# Docking a small helical protein onto a greasy, charge-ringed toxin surface

Some binding sites are all grease and some are all charge. This one mixes the two. Strands supply a hydrophobic patch (Leu63, Leu70, Cys72, Ile74), with Val68 in a nearby loop. Around it sit acidic residues (Glu5, Asp8, Glu67) and basic ones (Arg3, Lys50, Lys64). A binder has to cover the grease without stranding a charge or placing like beside like.

The target is a type II toxin-antitoxin system toxin of the RelE/ParE family, from Campylobacterales. The binder is an 89-residue minibinder that makes contact through its helices 4 and 5. Every structure and outcome here is computed, not measured: a structure prediction model judged how well each variant should bind.

Target sequence: MYRLEIADYAKSIIAKQNPKNQRLLQSKLDDLEQGNFSGDKALKGRHKGKFRKRAGDFRIIYLKSEEVLLVCVIHIGHRKDIYKD

Starting binder, the first reference: SLDELVDRLAEALKEGESASALSSIVTEPGKQNPDRLKRFARRLYERLKDKLSDYSDEQLMRLLYVLSQAAKDAAAFSEFQDEIRKRFQ

Backbone model:
């Protein structure tokens, strides 16, 4: 089981969602805590080393360490707005 | 000195030493007294906050974990941990 650290901005995004989206996002965060990374995309380029988990219209961007069993959720955003430069 | 301990941590981190090895260095000041741990945490922040680009995500994840486990009152390393988290974004 992974320790899950969620960036404050990502927490604020979750808090603003309706109950249905909050439950969906929480379900995907629970997957990360359980070490379920199946189907997640490894990002490329300047984001190399980061991963993206789908949660409906949202994307959860995270780093993981198997060595220390830690996941850092860096960002949660709508698929249209994720990774604005 | 505290600067020598910061040097040891920075080198161990750069060399990719284990979380256990980093933990031994980070916890050493607190074994003597809480004030020394606090001063070490301050010195570590001052010395490394602007050098985080020198380390990989993996190295910083390992350090972040070690710092989170080292402080019994959770506050000693908080500024440096926040800087590491900012580096990830």
């Amino acid at each position: 089981m992974y320790r899950l650290e969620i960036a404050d901005y990502a927490k604020s995004i979750i808090a603003k969602q309706n109950p249905k989206n909050q439950r969906l996002l929480q379900s995907k965060l629970d997957d990360l805590e359980q070490g379920n990374f199946s189907g997640d995309k490894a990002l490329k380029g300047r984001h190399k080393g980061k991963f993206r988990k789908r949660a409906g219209d949202f994307r959860i961007i995270y780093l993981k360490s198997e060595e220390v069993l830690l996941v850092c959720v860096i960002h949660i955003g709508h698929r249209k707005d994720i990774y604005k430069d | 000195s505290l600067d020598e301990l910061v040097d040891r941590l920075a080198e161990a981190l750069k060399e990719g030493e284990s979380a256990s090895a980093l933990s031994s260095i980070v916890t050493e000041p607190g074994k003597q007294n809480p004030d020394r741990l606090k001063r070490f945490a301050r010195r570590l922040y001052e010395r490394l906050k602007d050098k985080l680009s020198d380390y990989s995500d993996e190295q910083l994840m390992r350090l972040l974990y070690v710092l989170s486990q080292a402080a019994k009152d959770a506050a000693a390393f908080s500024e440096f941990q926040d800087e590491i988290r900012k580096r990830f974004q």

**Variant 1.** Three substitutions came together: Asp57 to Ser, Gln69 to Asp and Gln89 to Glu. In the reference, Asp57 on helix 4 lay against the target's Leu63, Gln69 was only loosely near Arg3, and Gln89, at the chain's end, covered Ile74. Where these three are made, this binder's predicted affinity slips, and by a large margin, so the reference stayed. Ser57 kept Leu63, but Asp69 found no steady partner and Glu89 held Ile74 only weakly. A charged group may suit that greasy residue less than a neutral amide, though the trio can't be separated.

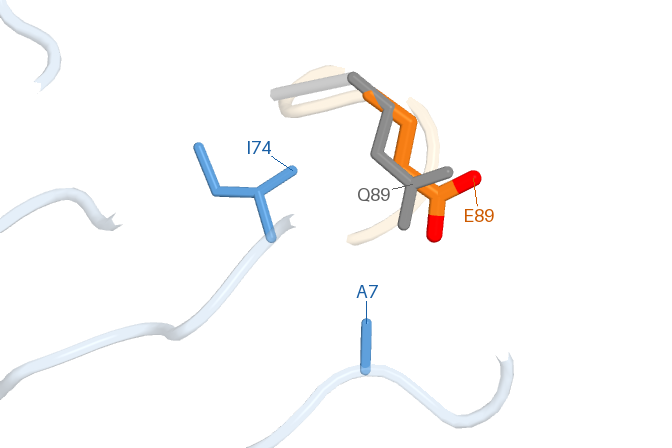
Gln89 to Glu, with the old side chain in gray, the new one in orange and the target's Ala7 and Ile74 in blue. Here and below, any dashes link polar atoms that lie close in one sampled model; only those that persist from model to model count as bonds in the text.

**Variant 2.** The substitutions were Tyr65 to Phe, Ser68 to Glu and Gln89 to Asn. Tyr65 had rested on the target's Val68, Ser68 had hydrogen-bonded to Arg3, and Gln89 had covered Ile74. Once all three are in the sequence, affinity is predicted to be much lower. The reference was kept. The model could not place this variant reliably, so its contacts can't be read and no single change can be blamed.

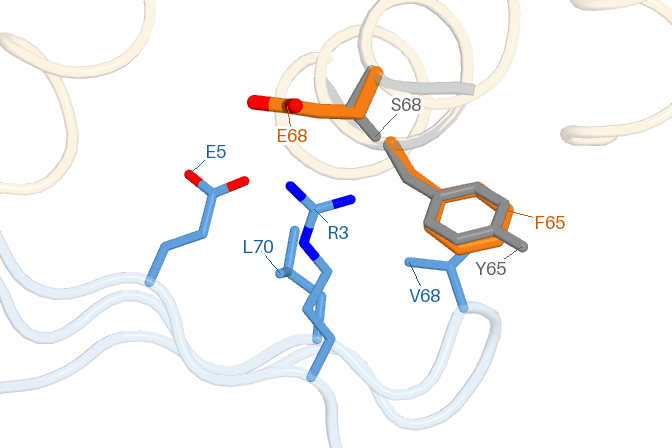
Tyr65 to Phe and Ser68 to Glu, laid onto the earlier design's pose near the target's Arg3, Glu5, Val68 and Leu70.

**Variant 3.** Here Met61 became Trp, Gln69 became Tyr and Phe88 became Tyr. Met61 was the central helix 4 contact, touching the target's Leu63, Lys64, Ser65, Leu70 and Cys72. Gln69 was loosely near Arg3. Phe88 on helix 5 covered Leu63 and Ile74, while its backbone hydrogen-bonded to Lys50. Effect on predicted affinity of the three together: strongly detrimental, leaving the reference in place. The pose was again unreliable. Three larger side chains may simply have been too much for a close-packed surface.

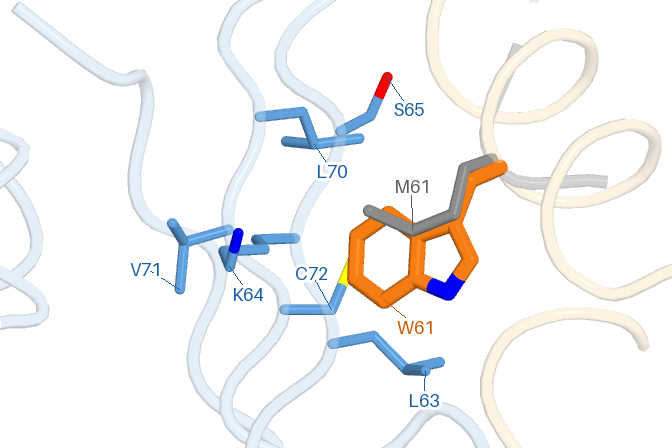
Met61 to Trp, laid onto the earlier design's pose near the target's Leu63, Lys64, Ser65, Leu70, Val71 and Cys72.

**Variant 4.** Tyr65 to Phe was made alone, removing one hydroxyl from the residue that lay on the target's Val68. Where it is made, this binder's affinity is predicted to slip badly, and the reference did not change. The binder settled in a different pose, with Phe65 on Leu63, Lys64, Ser65, Leu70 and Cys72, the surface Met61 had covered. The more hydrophobic ring may have favored that greasy patch at the expense of the original arrangement.

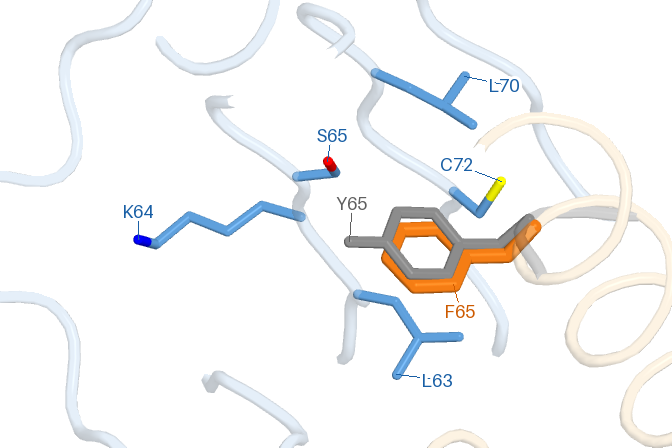
Tyr65 to Phe, with the old binder laid onto the new pose, near the target's Leu63, Lys64, Ser65, Leu70 and Cys72.

**Variant 5.** Three helix 4 substitutions were combined: Glu58 to Met, Arg62 to Lys and Leu64 to Phe. Glu58 sat uncomfortably close to the target's Glu67, while Arg62 formed a salt bridge with that same residue. Leu64 had only slight contact with Glu5, Leu70 and Cys72. With all three in the sequence, predicted affinity is far lower, so the reference held. No dependable pose emerged. Removing a like charge was evidently not enough to rescue the set, but the contacts don't say which change did the harm.

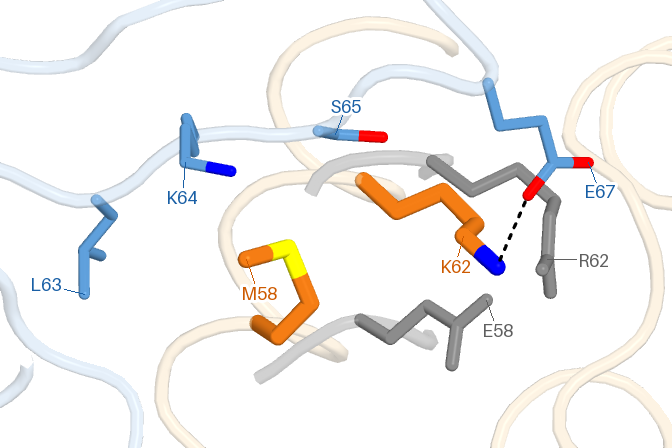
Glu58 to Met and Arg62 to Lys, near the target's Leu63, Lys64, Ser65 and Glu67.

**Variant 6.** Gln81 to Phe was a single substitution on helix 5, at a position with no steady target contact. Its effect on predicted affinity: strongly detrimental. The reference remained. Without a reliable pose, the contacts offer no explanation; one possibility is that a large hydrophobic ring had no suitable place to settle in this version of the binder.

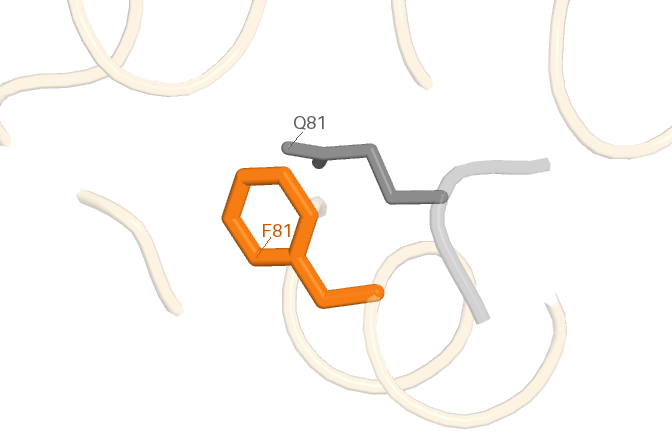
Gln81 to Phe on helix 5, with no target residue close enough to be drawn.

**Variant 7.** Asp57 to Ala, Ser68 to Thr and Phe88 to Tyr were made together. The old residues touched Leu63 (Asp57), Arg3 (Ser68, by hydrogen bond), and Leu63 and Ile74 (Phe88, whose backbone also bonded to Lys50), all on the target. Where this trio is made, affinity is predicted to slip by a large margin, and the reference stayed put. The pose was unreliable. Each change looks modest on paper, and nothing in the model separates their effects.

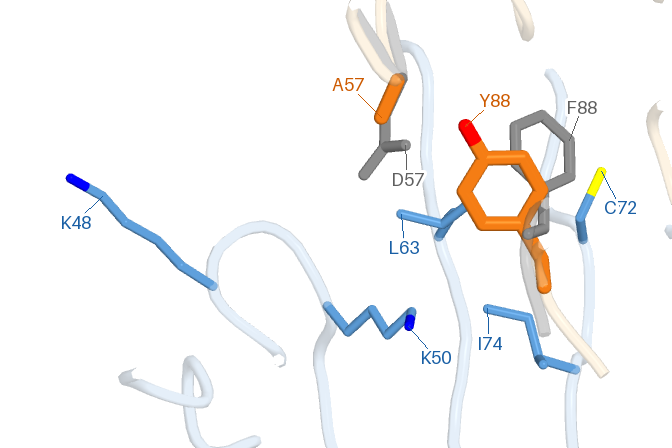
Phe88 to Tyr and Asp57 to Ala, laid onto the earlier design's pose near the target's Lys48, Lys50, Leu63, Cys72 and Ile74.

**Variant 8.** Arg85 to Val replaced a long, charged helix 5 side chain that formed a salt bridge with the target's Glu5. Once it is in the sequence, affinity is predicted to be higher, a plain gain, and this variant became the new reference. Val85 packed on Ala7 and Cys72, and the binder's Leu64 now rested on Leu70 and Cys72. Asp57 let go of Leu63, and Asp82 came near Asp8, a like charge. The likely reason is that added hydrophobic contact outweighed the lost salt bridge.

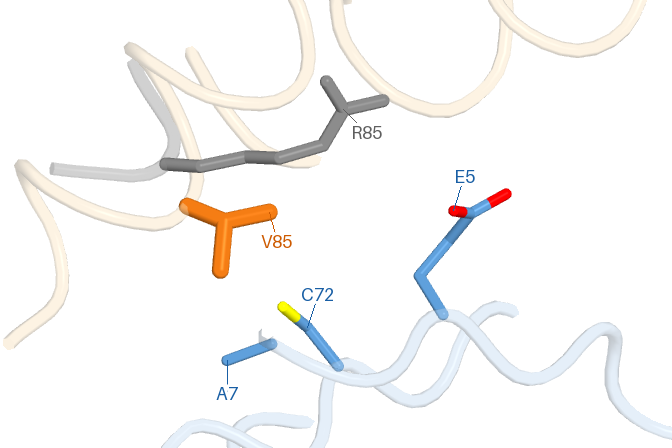
Arg85 to Val, near the target's Glu5, Ala7 and Cys72.

**Variant 9.** Tyr65 to Phe, Gln81 to Phe and Asp82 to Glu were made on the new reference. There, Tyr65 touched the target's Val68, Gln81 had no steady contact, and Asp82 sat near Asp8. Effect on predicted affinity of the three together: beneficial, again plainly. This variant became the reference. Phe65 packed on Arg3, Val68 and Leu70, and Phe81 on Glu5 and Cys72. Glu82 reached Ala7 and Asp8, hydrogen-bonding to Asp8's backbone despite the nearby like charge. The broader hydrophobic cover probably helped, but credit belongs to the set. Both Phe substitutions had failed alone in the starting design, so their value seems to depend on their surroundings.

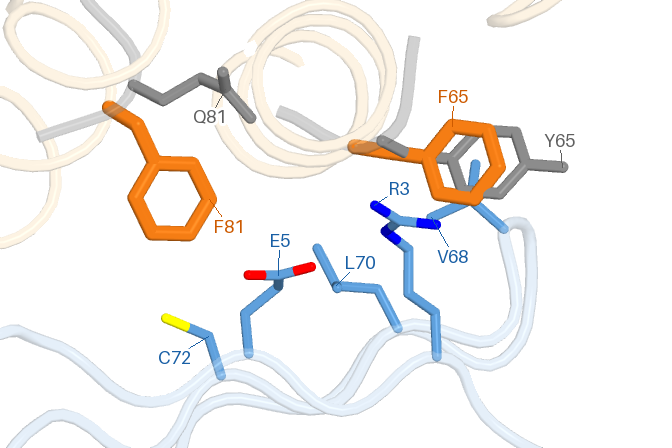
Tyr65 to Phe and Gln81 to Phe, near the target's Arg3, Glu5, Val68, Leu70 and Cys72.

**Variant 10.** Ala19 to Val, Glu58 to Lys and Leu64 to Phe were combined. Ala19 on helix 2 skimmed the target's Val68, Glu58 faced the like-charged Glu67, and Leu64 was loosely near Leu63 and Leu70. Where these are made, this binder's affinity is predicted to slip severely, so the reference was retained. Lys58 gained only a faint contact with Glu67, while Phe64 packed on Glu5 and Cys72, residues Phe81 already covered. Gln89 lost Ile74. Crowding by the larger ring is possible, but the contacts don't account for so large a drop.

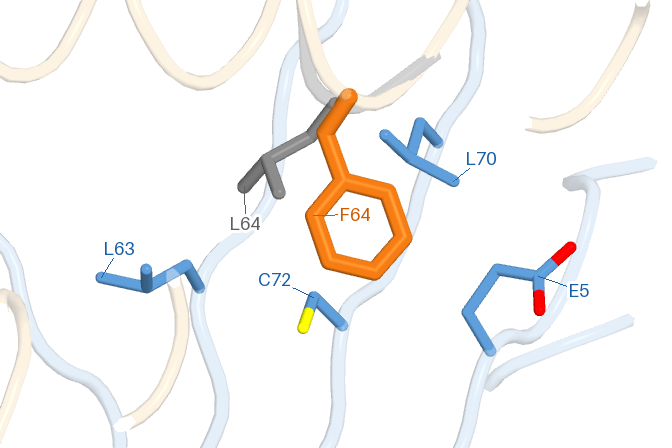
Leu64 to Phe, near the target's Glu5, Leu63, Leu70 and Cys72.

**Variant 11.** Glu58 to Arg, Arg62 to Gln and Phe81 to Ile were made together. Glu58 faced the target's Glu67, Arg62 held that residue by a salt bridge, and Phe81 covered Glu5 and Cys72. With these in the sequence, affinity is predicted to be lower, a plain loss, and the reference stood. Arg58 took over the salt bridge and Gln62 kept a hydrogen bond to Glu67, but Ile81 barely reached Glu5 and lost Cys72. The smaller side chain's reduced cover may be part of the cost.

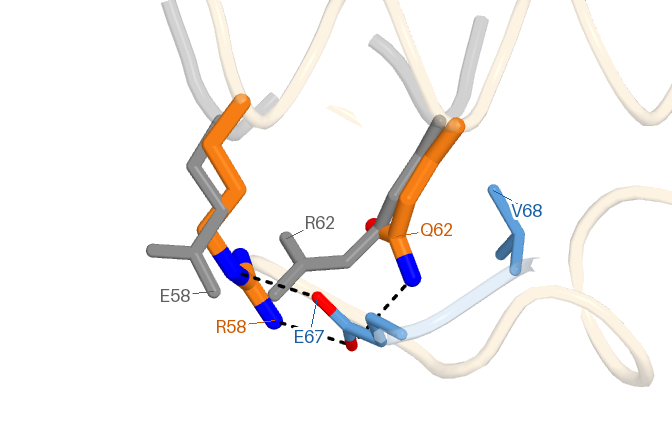
Arg62 to Gln and Glu58 to Arg, near the target's Glu67 and Val68.

**Variant 12.** Phe65 to Gln, Gln69 to Tyr and Glu82 to Asp came together. Phe65 packed on the target's Arg3, Val68 and Leu70, Gln69 lay loosely near Arg3, and Glu82 held Ala7 and Asp8. Effect on predicted affinity: strongly detrimental, with no change of reference. The pose could not be trusted. A polar Gln where a ring covered grease is a plausible weakness, though the other two changes may share the blame.

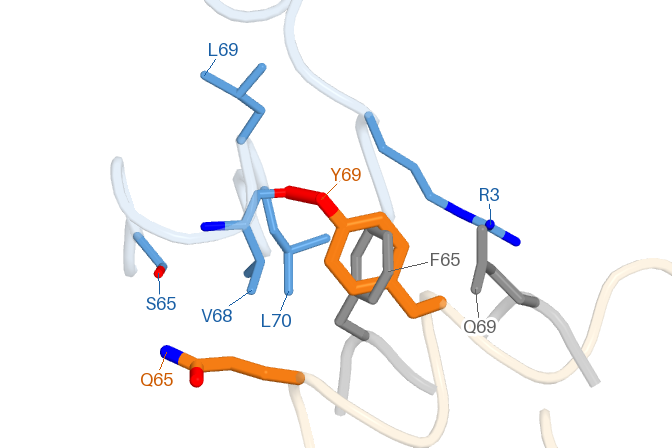
Phe65 to Gln and Gln69 to Tyr, near the target's Arg3, Ser65, Val68, Leu69 and Leu70.

**Variant 13.** Gly16 to Pro altered a binder loop that doesn't touch the target. Where it is made, affinity is predicted to slip plainly, so the reference was unchanged. Pro16 made no target contact either, but Phe65 lost Arg3 while Leu64 gained Cys72. Proline is far more rigid than glycine, so the effect may have travelled through the binder's own shape.

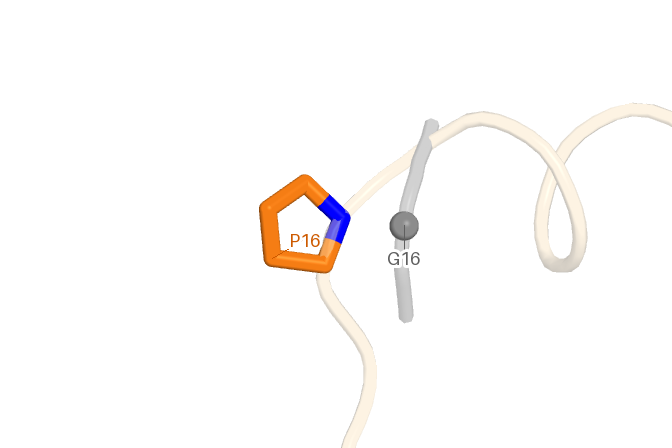
Gly16 to Pro, with the old binder laid onto the new pose and no target residue close enough to be drawn.

**Variant 14.** Met61 to Leu changed the residue covering the target's Leu63, Lys64, Ser65 and Leu70. With Leu in the sequence, affinity is predicted to be essentially unchanged, and the reference kept its Met. Leu61 still packed on Leu63 and Ser65 but gave up Lys64 and Leu70. The two side chains are similarly hydrophobic, which probably explains the tolerance.

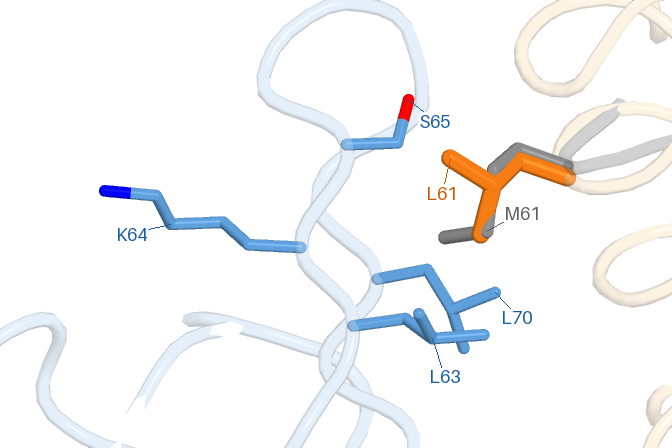
Met61 to Leu, near the target's Leu63, Lys64, Ser65 and Leu70.

**Variant 15.** Phe65 to Val, Phe81 to Tyr and Glu82 to Gly were combined. The old residues covered Arg3, Val68 and Leu70 (Phe65), Glu5 and Cys72 (Phe81), and Ala7 and Asp8 (Glu82) on the target. Effect on predicted affinity: detrimental, by a large margin, and the reference survived. No reliable pose was found. Val has less surface than Phe, and Gly has no side chain to reach Asp8, so lost contact is a reasonable guess, not a proven cause.

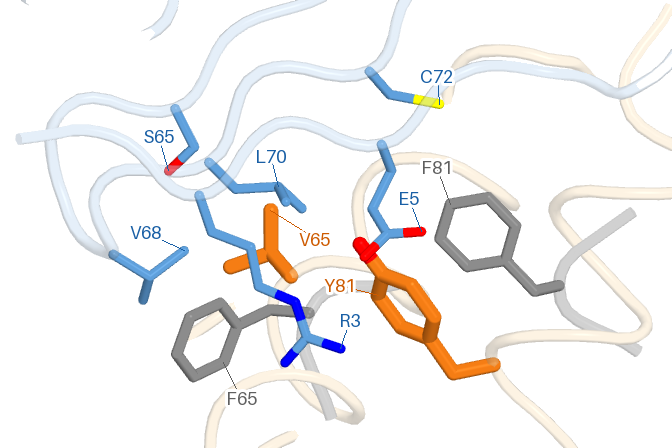
Phe65 to Val and Phe81 to Tyr, near the target's Arg3, Glu5, Ser65, Val68, Leu70 and Cys72.

**Variant 16.** Ser68 to Arg put a long, charged side chain where a small one had hydrogen-bonded to the target's Arg3 and packed on Glu5. Where it is made, this binder's affinity is predicted to slip dramatically, leaving the reference as it was. Arg68 did form a salt bridge with Glu5, but it also lay against Arg3 and near Lys11. Like charges and added bulk probably outweighed the new attraction.

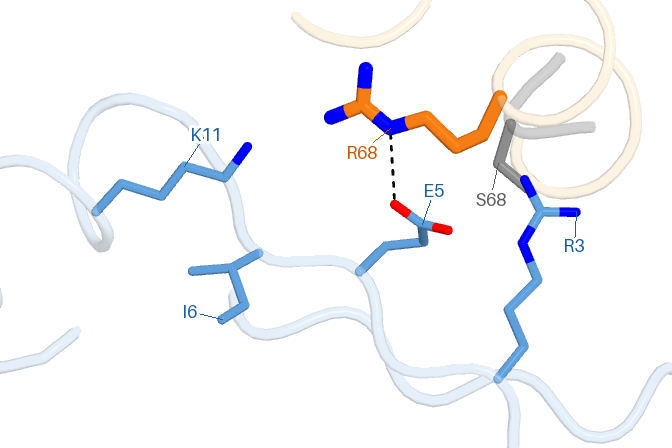
Ser68 to Arg, near the target's Arg3, Glu5, Ile6 and Lys11.

**Variant 17.** Gln89 to Glu was now tested alone. Gln89 packed on the target's Ile74, and its side chain hydrogen-bonded to that residue's backbone. With Glu in the sequence, affinity is predicted to be lower, plainly so, and the reference kept Gln. Both Ile74 contacts vanished, and residue 89's backbone bonded to Lys50 instead. The neutral amide appears to suit this spot better than a negative charge.

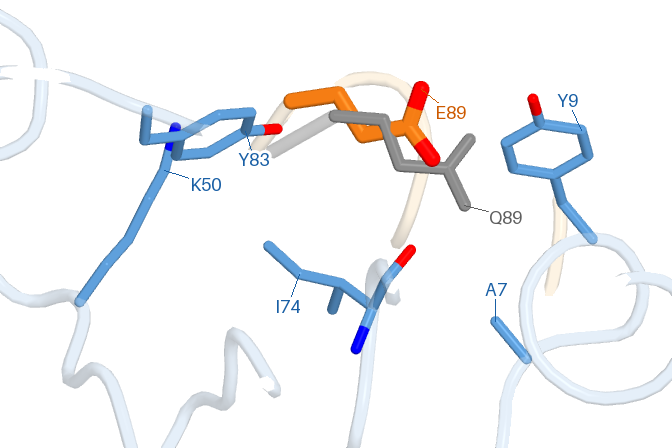
Gln89 to Glu, near the target's Ala7, Tyr9, Lys50, Ile74 and Tyr83.

**Variant 18.** Arg62 to Ala, Glu82 to Arg and Phe88 to Arg were made together. Arg62 paired with the target's Glu67, Glu82 held Ala7 and Asp8, and Phe88 covered Leu63 while its backbone bonded to Lys50. Effect on predicted affinity: strongly detrimental, so the reference persisted. The pose was unreliable. Losing the partner for Glu67 and placing a charge over greasy Leu63 are both plausible faults, but they can't be told apart.

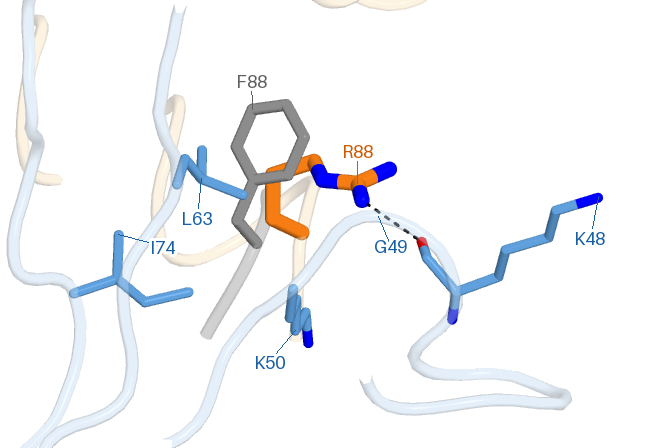
Phe88 to Arg, near the target's Lys48, Gly49, Lys50, Leu63 and Ile74.

**Variant 19.** Leu5 to Tyr fell on helix 1, away from the target. Where it is made, predicted affinity is preserved, with no meaningful difference from the reference, which was not replaced. Neither residue made steady target contact, which fits the flat result.

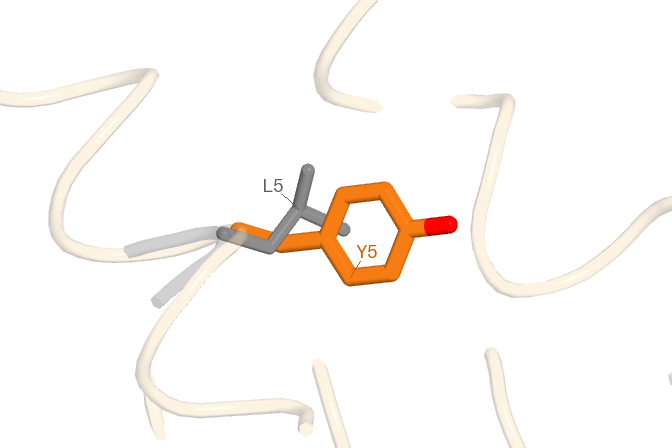
Leu5 to Tyr on helix 1, with no target residue close enough to be drawn.

The overall best was therefore variant 9, which carries Tyr65 to Phe, Gln81 to Phe, Asp82 to Glu and Arg85 to Val. It is predicted to bind far better than the starting design, with a confidently modelled interface.

Final binder: SLDELVDRLAEALKEGESASALSSIVTEPGKQNPDRLKRFARRLYERLKDKLSDYSDEQLMRLLFVLSQAAKDAAAFSEFFEEIVKRFQ

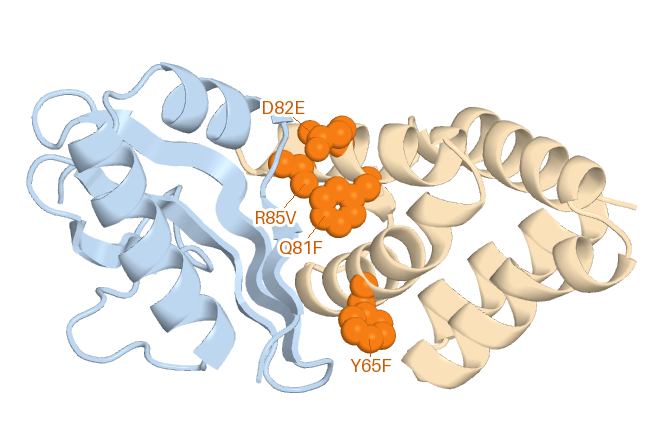
The whole final complex, with the target in pale blue, the binder in pale orange and the side chains that differ from the start as orange spheres.

## What this target wants from a binder

The predictions favor a hydrophobic core with a few well-placed polar contacts. On helix 4, position 61 wants a medium-sized hydrophobic side chain: Met and Leu scored alike, while Trp appeared only in a failed trio. Position 65 favors Phe, and on helix 5 so does position 81, but only in the setting that contains Val85 and Glu82. Val85 has the clearest support, since it improved the design alone. Phe88 is best left as it is, although its replacements were always tested in company.

Among the polar positions, Arg62 answers the target's Glu67, and every set that replaced it lost ground. Ser68 should stay small: Arg failed there alone, and Glu and Thr failed in combinations. Glu82 suits the edge near Ala7 and Asp8, with Asp, Gly and Arg all falling in mixed sets. Gln89 should stay neutral, as Glu was worse even alone.

The predictions advise against trusting charge pairing by itself. A salt bridge to Glu5 was worth giving up at position 85 and didn't save Arg68. Swapping Glu58 for a basic residue to meet Glu67 never came out ahead, though always alongside other changes. They also caution against Phe at position 64, which was present in two failed sets, and against proline at position 16, where a loop far from the target still mattered.